# Side chains at a minibinder's interface with GrpE

The surface covered by this minibinder combines a helical face, where hydrophobic and acidic side chains mix, with neighbouring strands that offer nonpolar side chains and backbone hydrogen bonds. It belongs to a protein from Alphaproteobacteria annotated as the HSP-70 cofactor GrpE. All structures and binding outcomes here are computed, and none has been checked by experiment.

Target sequence: MIFVAGTMTMNPEIIDDFKAEVAAMVDKVRAEDGCLHYSLLVEDADKGLVNVLEKWRDDDALLVHFGQPWIMAFFEKFFPHMQDTTVKVFDISGERPLPGSE

Starting binder, 94 residues: SRVPSARDRAVQHVLDVAERRYRAEGIDTDLRVEIVRDDSGGPDGLVTYRVIVTVGGLSDSFDVTLKPDMNAYDAAPIMVSIRKVVERLRAANQ

This is the structural model for those sequences.
Amino acid sequence: MIFVAGTMTMNPEIIDDFKAEVAAMVDKVRAEDGCLHYSLLVEDADKGLVNVLEKWRDDDALLVHFGQPWIMAFFEKFFPHMQDTTVKVFDISGERPLPGSE
Amino acid sequence: SRVPSARDRAVQHVLDVAERRYRAEGIDTDLRVEIVRDDSGGPDGLVTYRVIVTVGGLSDSFDVTLKPDMNAYDAAPIMVSIRKVVERLRAANQ
């Protein structure tokens, strides 16, 4: 399992359009094979600050996601407006309900 | 020989997934990558990759320049560029 997590800053002028397009597609993303969690959440619209948290089965599932036609169109539209993107892939060794519950 | 960097492996992984996807859709696709400029020792650490796309015996390419500190979303424009070339070569094969 992997997390895709971090932040990005967008031009604030586009943030409402970004939010609307994320809301329109989120159910399709969550239905993709290997999508376990997906959230692109606007934290501060005036700063264009977006929090990213995604969970995928593996790298292949994530890269197949980037190859979906409607995801490619989404990134083609918004990628020129993305600034200071610090989104990374994190390898997850496991999940636990509580600290020390091994 | 050059020891593959994490960046090199990430680019290759994107190509491997894209190639597998198009072939599963019945599109006779072969993807290769070459390094055409290696400034990894320079101030910005840039590397320029040439992605060579072959569909049904016709080939074309595009270049992508990447920083050493890639983010997870850097795969998206590579996927977009591969698709654009694949669609162009499919149309040319008709």
């Amino acid at each position: 399992m992997i997390f895709v997590a971090g932040t990005m800053t967008m031009n604030p002028e586009i943030i409402d359009d970004f939010k609307a397009e994320v809301a329109a597609m989120v159910d399709k993303v969550r239905a993709e094979d290997g999508c376990l969690h997906y959230s692109l959440l606007v934290e501060d619209a005036d700063k264009g600050l977006v929090n990213v948290l995604e969970k995928w089965r593996d790298d292949d599932a994530l890269l197949v996601h980037f190859g979906q036609p409607w995801i490619m169109a989404f990134f083609e539209k918004f990628f020129p407006h993305m600034q200071d993107t610090t989104v990374k892939v994190f390898d997850i060794s496991g999940e636990r309900p509580l600290p020390g519950s091994e | 020989s050059r020891v593959p960097s994490a960046r090199d492996r990430a680019v290759q992984h994107v190509l491997d997934v894209a190639e597998r996807r198009y072939r599963a859709e019945g599109i006779d696709t072969d993807l290769r990558v070459e390094i055409v400029r290696d400034d990894s020792g320079g101030p910005d650490g840039l590397v320029t990759y040439r992605v060579i796309v072959t569909v049904g015996g016709l080939s074309d390419s595009f270049d992508v320049t990447l920083k050493p500190d890639m983010n997870a979303y850097d795969a998206a424009p590579i996927m977009v560029s591969i698709r654009k070339v694949v669609e162009r070569l499919r149309a040319a094969n008709q």

Binder helix 1 lies against target Asp60, Leu63 and Val64. A binder loop meets the target strand around Lys88, and helix 2 covers target Phe66, Met72 and Phe75. Each variant is made from the best design so far, called the working design, and compared with it.

## A76L

Binder Ala76, in helix 2, rests on target Phe66 and Phe75. With leucine, predicted affinity is about the same, and alanine stays. Leucine touches the same two rings, so its extra bulk appears to fit without finding a new partner.

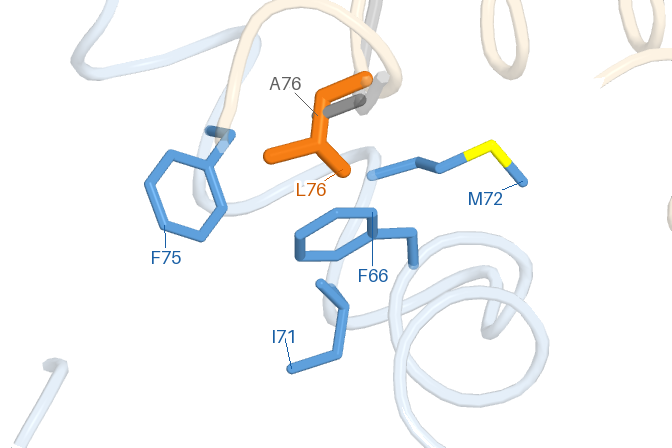
A76L beside target Phe66 and Phe75, with the old side chain gray, the new one orange and target residues blue. These views use one predicted model apiece and draw its polar contacts as dashes; the description keeps to bonds found in a majority of the models.

## M70Q

Binder loop residue Met70 makes a backbone hydrogen bond to target Lys88. Glutamine is equivalent by the score and is not adopted. The bond persists, as is reasonable for a contact that does not use the binder's side chain.

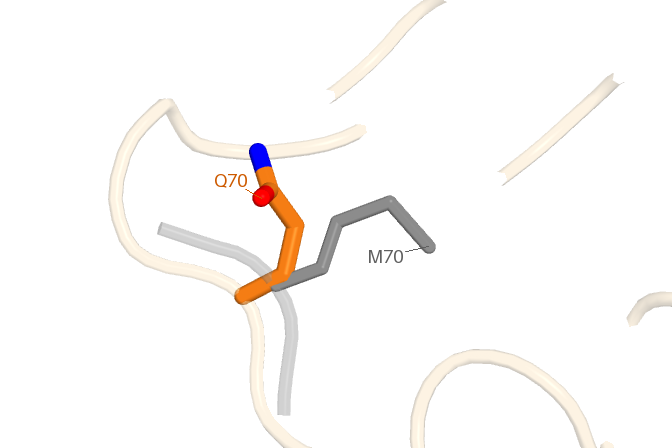
M70Q, with no target residue near enough to be drawn.

## H13Y and M79L

In binder helix 1, His13 touches target Asp59 and Leu63 and hydrogen-bonds to Asp60, while Met79 of helix 2 contacts target Leu63 and Phe66. The double mutant is predicted to bind far worse and is dropped. It cannot be placed reliably on the target. Losing histidine's hydrogen bond or methionine's flexible fit could be responsible.

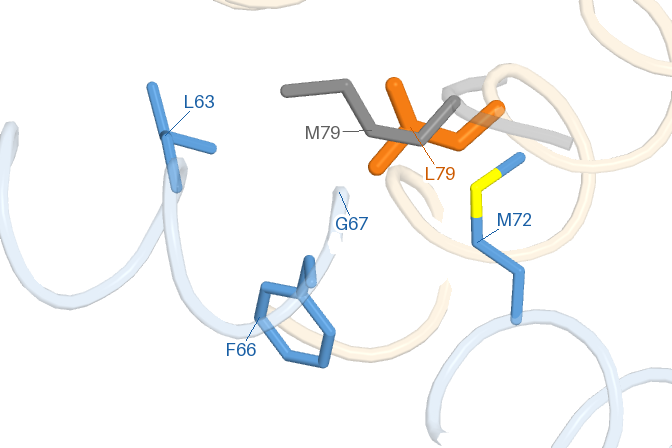
M79L among target Leu63, Phe66 and Met72.

## N71Y and R83L

Binder loop residue Asn71 lies against target Thr85, and Arg83 of helix 2 against target Met72. Predicted affinity is much lower with this pair, so the starting design remains. The modelled complex is too uncertain for contacts to explain why.

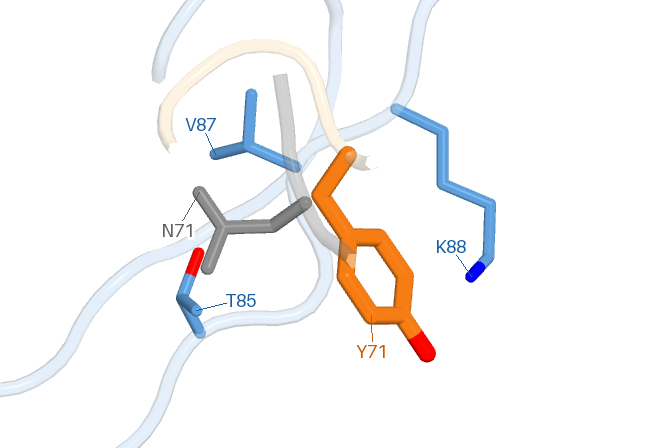
N71Y near target Thr85, Val87 and Lys88.

## R21M

Arg21, in binder helix 1, contacts target Val64. Methionine is predicted to improve binding, and this variant becomes the working design. Met21 keeps that contact and reaches target Gly67. Elsewhere, binder Val80 gains target Glu76 and binder Val17 loses target Asp60. An uncharged, flexible chain probably suits this nonpolar patch, where arginine has no salt bridge.

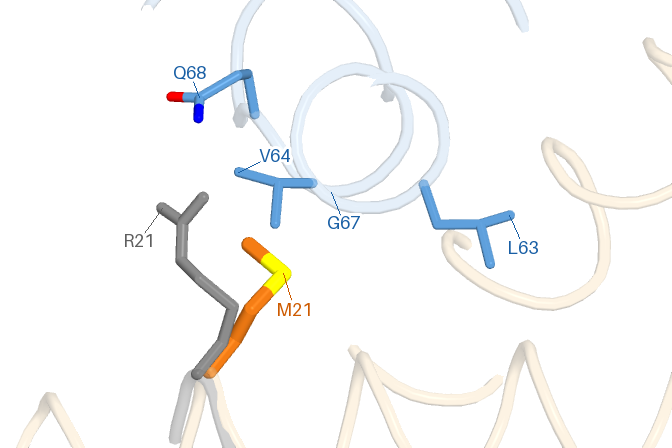
R21M beside target Val64, Gly67 and Gln68.

## Y73K

Tyr73 of binder helix 2 sits among target Met8, Val52, Phe66 and Phe75 and hydrogen-bonds to Glu54. Lysine is expected to reduce affinity sharply, and tyrosine stays. No dependable binding arrangement emerges, plausibly because a charge replaces a ring in largely hydrophobic surroundings.

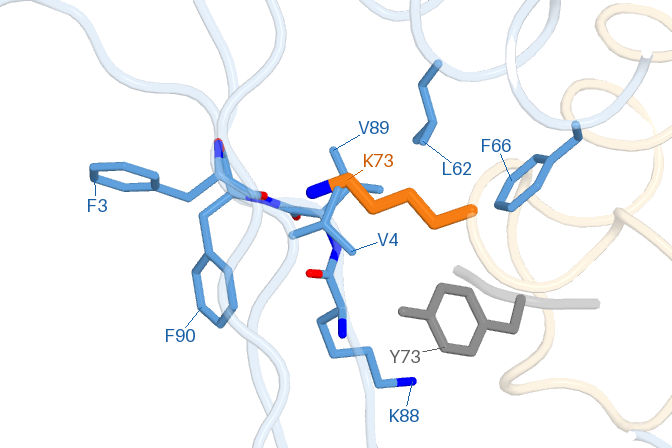
Y73K laid onto the earlier design's pose, near target Val4, Phe66 and Val89.

## A72G and R83T

Ala72 of binder helix 2 touches target Val87 and Lys88 and shares a backbone-to-backbone hydrogen bond with Val87. Binder Arg83 contacts target Met72. The variant is far inferior by the score and is set aside.

Gly72 keeps the hydrogen bond but loses the packing, and the binder loop lets go of target Thr85 and Lys88. Thr83 still meets target Met72. The missing methyl group may matter, but both new residues also favor helices less than those they replace.

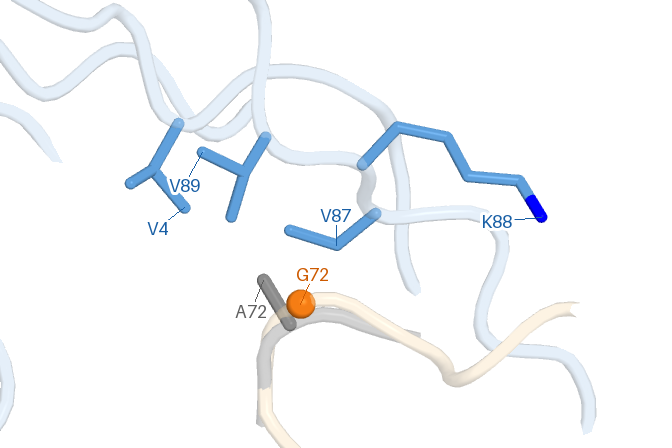
A72G next to target Val87 and Lys88.

## Y73R and V80L

Binder Tyr73 occupies the hydrophobic site by target Met8 and Phe75, and Val80, further along helix 2, touches target Met72 and Glu76. Together the mutations are predicted to impair binding, and neither is kept.

The binder shifts, with Arg73 forming salt bridges to target Asp59 and Asp91, and Leu80 meeting target Phe66, Ile71, Met72 and Phe75. Helix 1 and the loop both lose contacts. The new interactions apparently do not repay those given up.

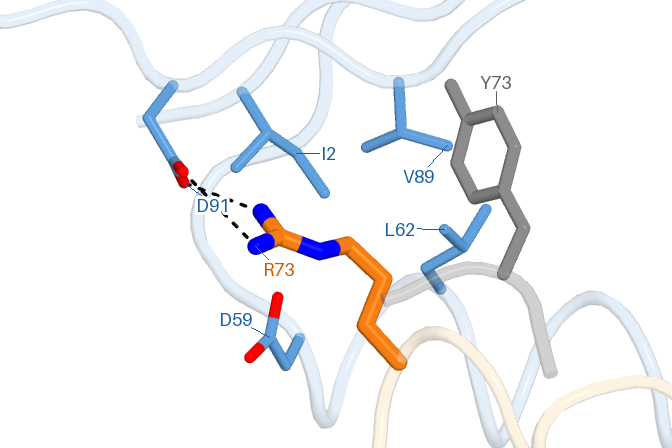
Y73R with the old binder laid onto the new pose, near target Asp59, Val89 and Asp91.

## V17I and R83F

Val17 of binder helix 1 sits on target Leu63 and Val64, and binder Arg83 on target Met72. This variant is predicted to bind much worse and is discarded. Its placement is uncertain, so crowding at binder position 17 and a poorly suited ring at 83 are only possibilities.

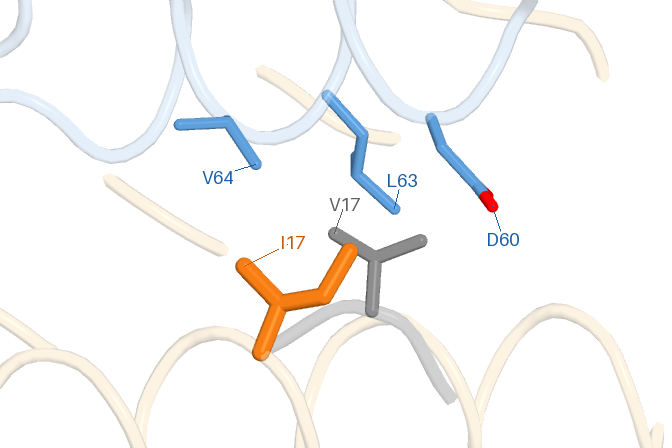
V17I beside target Asp60, Leu63 and Val64.

## D69M and N71Y

In the binder loop, Asp69 only grazes target Lys88, and Asn71 contacts target Thr85. Predicted affinity is higher, and both mutations enter the working design.

Tyr71 lies against target Val87 and Lys88, while Met69 has no lasting contact. Binder Met70 and Ala72 lose their contacts with Lys88. The ring may cover the strand better, though its effect cannot be separated from that of D69M. Since Tyr71 is acceptable here, R83L becomes the likelier cause of the earlier result with N71Y.

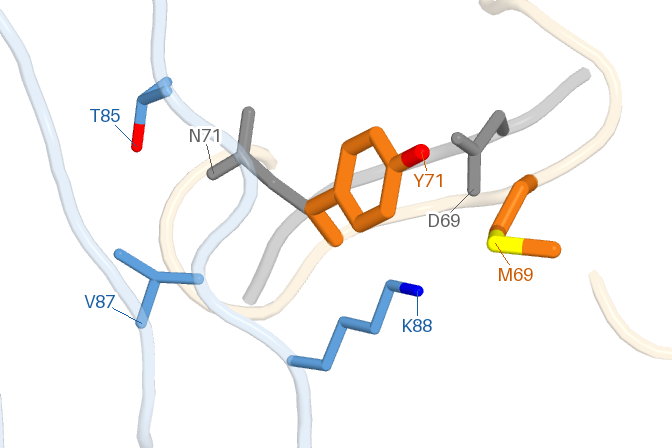
N71Y and D69M with target Thr85, Val87 and Lys88.

## V17M and A75S

Binder Val17 contacts target Leu63 and Val64, and Ala75 of helix 2 rests on target Phe66. The pair is expected to reduce affinity greatly and is not retained. There is no trustworthy pose to inspect, but methionine may be too long, or serine too polar beside the ring.

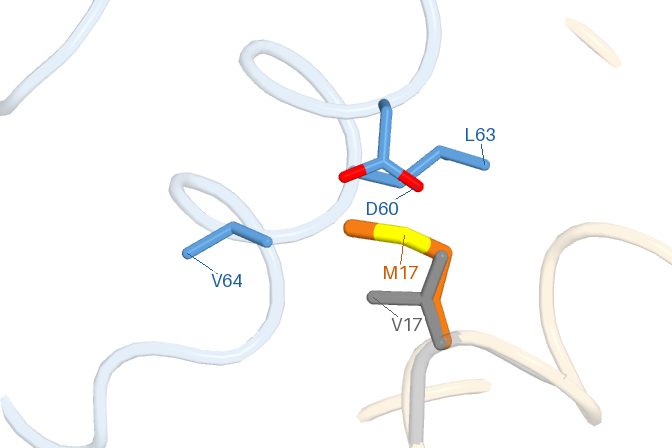
V17M laid onto the earlier design's pose, by target Asp60, Leu63 and Val64.

## V17L and A72Q

Binder Val17 faces target Leu63 and Val64, while binder Ala72 touches and hydrogen-bonds to target Val87. By the score this variant is far inferior, and the working design stands. The model settles on no clear complex. Both mutations add bulk where the chains sit close, so either might obstruct the fit.

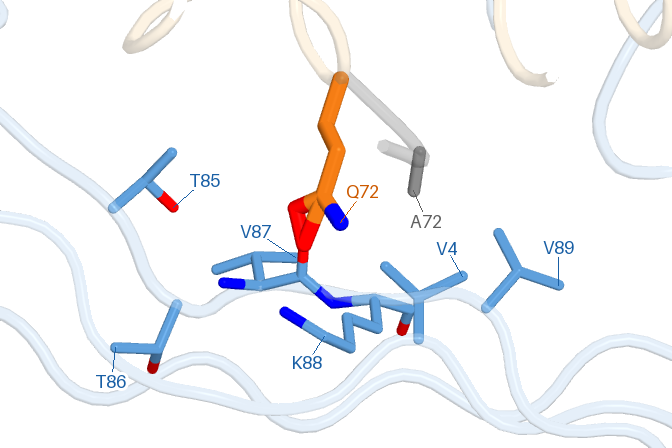
A72Q near target Val4, Val87 and Lys88.

## V80L

Binder Val80 contacts target Met72 and Glu76. Leucine alone leaves predicted binding essentially unchanged, and valine stays. Leu80 keeps only Glu76, and binder Tyr71 loses target Val87. This tolerance suggests that Y73R is the costly half of the earlier pair, although the background differs.

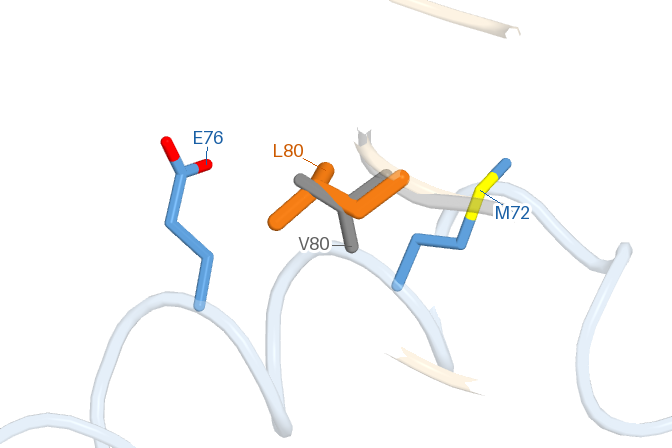
V80L beside target Met72 and Glu76.

## V14M and R83P

Val14 of binder helix 1 touches target Leu63, and binder Arg83 touches target Met72. Predicted affinity is far lower, and the variant is dropped. No reliable pose results. Proline lacks the backbone NH that a helix uses and may distort helix 2, though the longer Met14 could also contribute.

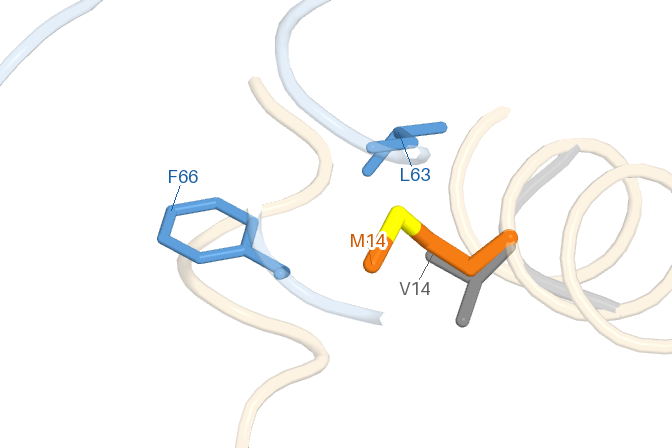
V14M laid onto the earlier design's pose, near target Leu63 and Phe66.

## M69R and R83K

Binder Met69 has no stable target partner, and binder Arg83 lies on target Met72. The variant is predicted to bind about equally well and is not carried forward. Arg69 also finds no steady partner. Lys83 keeps target Met72 and adds a salt bridge to Glu76, which may bring little because water competes for surface charges.

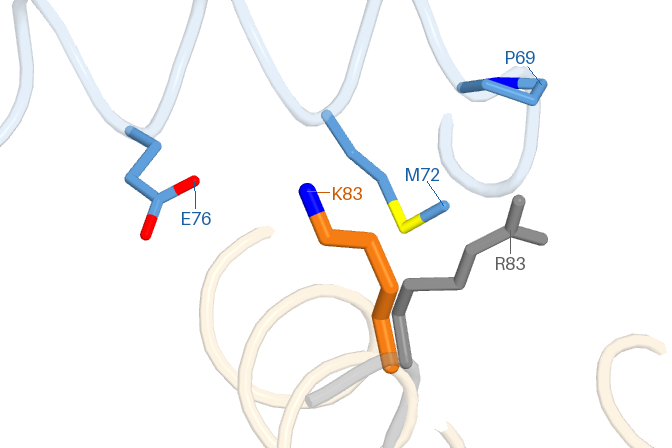
R83K with target Pro69, Met72 and Glu76.

## P77Y and R83N

In binder helix 2, Pro77 contacts target Phe79 and Arg83 contacts target Met72. These mutations are expected to enhance affinity, and both join the working design.

Each new residue keeps its predecessor's partner. Binder Met21, Met69 and Lys84 gain packing against target Gln68, Lys88 and Glu76, respectively. Binder Tyr71 loses target Val87, and binder Tyr73 its hydrogen bond to target Glu54. Aromatic packing by Tyr77 or a more regular helix might explain the gain, but neither mutation is tested alone.

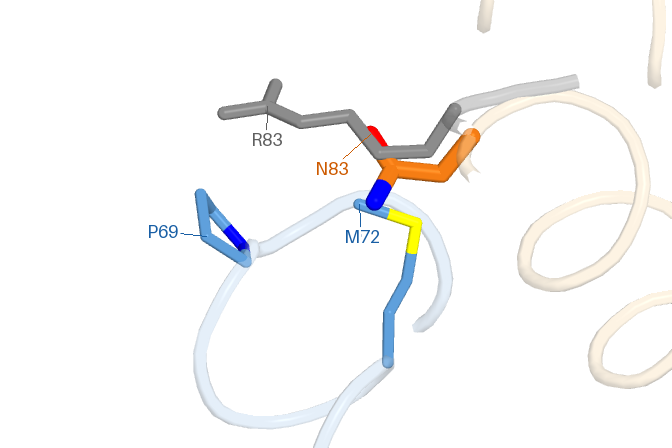
R83N beside target Pro69 and Met72.

## R32E

Arg32, on the binder's first strand, makes no persistent contact with the target. Reversing its charge has little effect on predicted affinity, and arginine stays. Glu32 is likewise unengaged, probably because this position lies outside the interface.

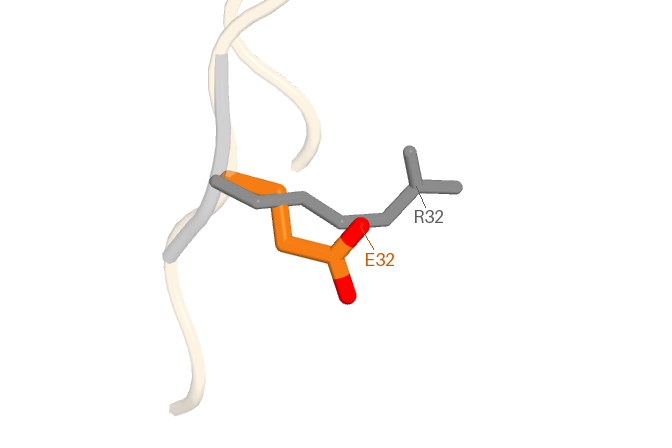
R32E, with no target residue within drawing distance.

## The final design and what the target favors

The best design is the P77Y and R83N variant, which also carries R21M, D69M and N71Y. It is predicted to bind far better than the start, and its interface is modelled with confidence.

Final sequence: SRVPSARDRAVQHVLDVAERMYRAEGIDTDLRVEIVRDDSGGPDGLVTYRVIVTVGGLSDSFDVTLKPMMYAYDAAYIMVSINKVVERLRAANQ

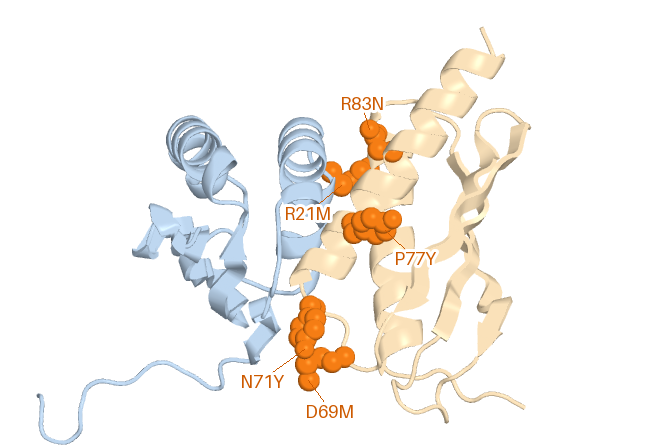
The whole final complex, with the target pale blue, the binder pale orange and side chains that differ from the start as orange spheres.

The predictions favor a hydrophobic centre built on binder helix 2. Tyr73 has the clearest support, as both variants that put a positive charge there are predicted to bind worse. It ends among target Met8, Phe75, Met82, Thr85 and Val87 without its bond to Glu54, which suggests that the ring matters more than the hydroxyl. Nearby, small Ala72 holds the backbone of target Val87, and binder Ala75, Ala76 and Met79 cover target Phe66. Leucine is tolerated at binder positions 76 and 80 but brings no predicted gain.

On helix 1, the predictions favor methionine over arginine at 21. The best design keeps compact valines at 14 and 17 against target Leu63, with His13 and Arg20 as polar partners for target Asp60. At the other edges, it pairs binder Met69 and Tyr71 with target Lys88, binder Tyr77 with target Phe79, and binder Lys84 with target Glu76. Arginine, lysine and asparagine all appear acceptable at binder position 83.

The main thing to avoid is a positive charge at binder position 73. More tentatively, because the evidence comes from paired mutations, the predictions disfavor larger side chains at 17, replacing alanine at 72, and hydrophobic residues, threonine or proline at 83.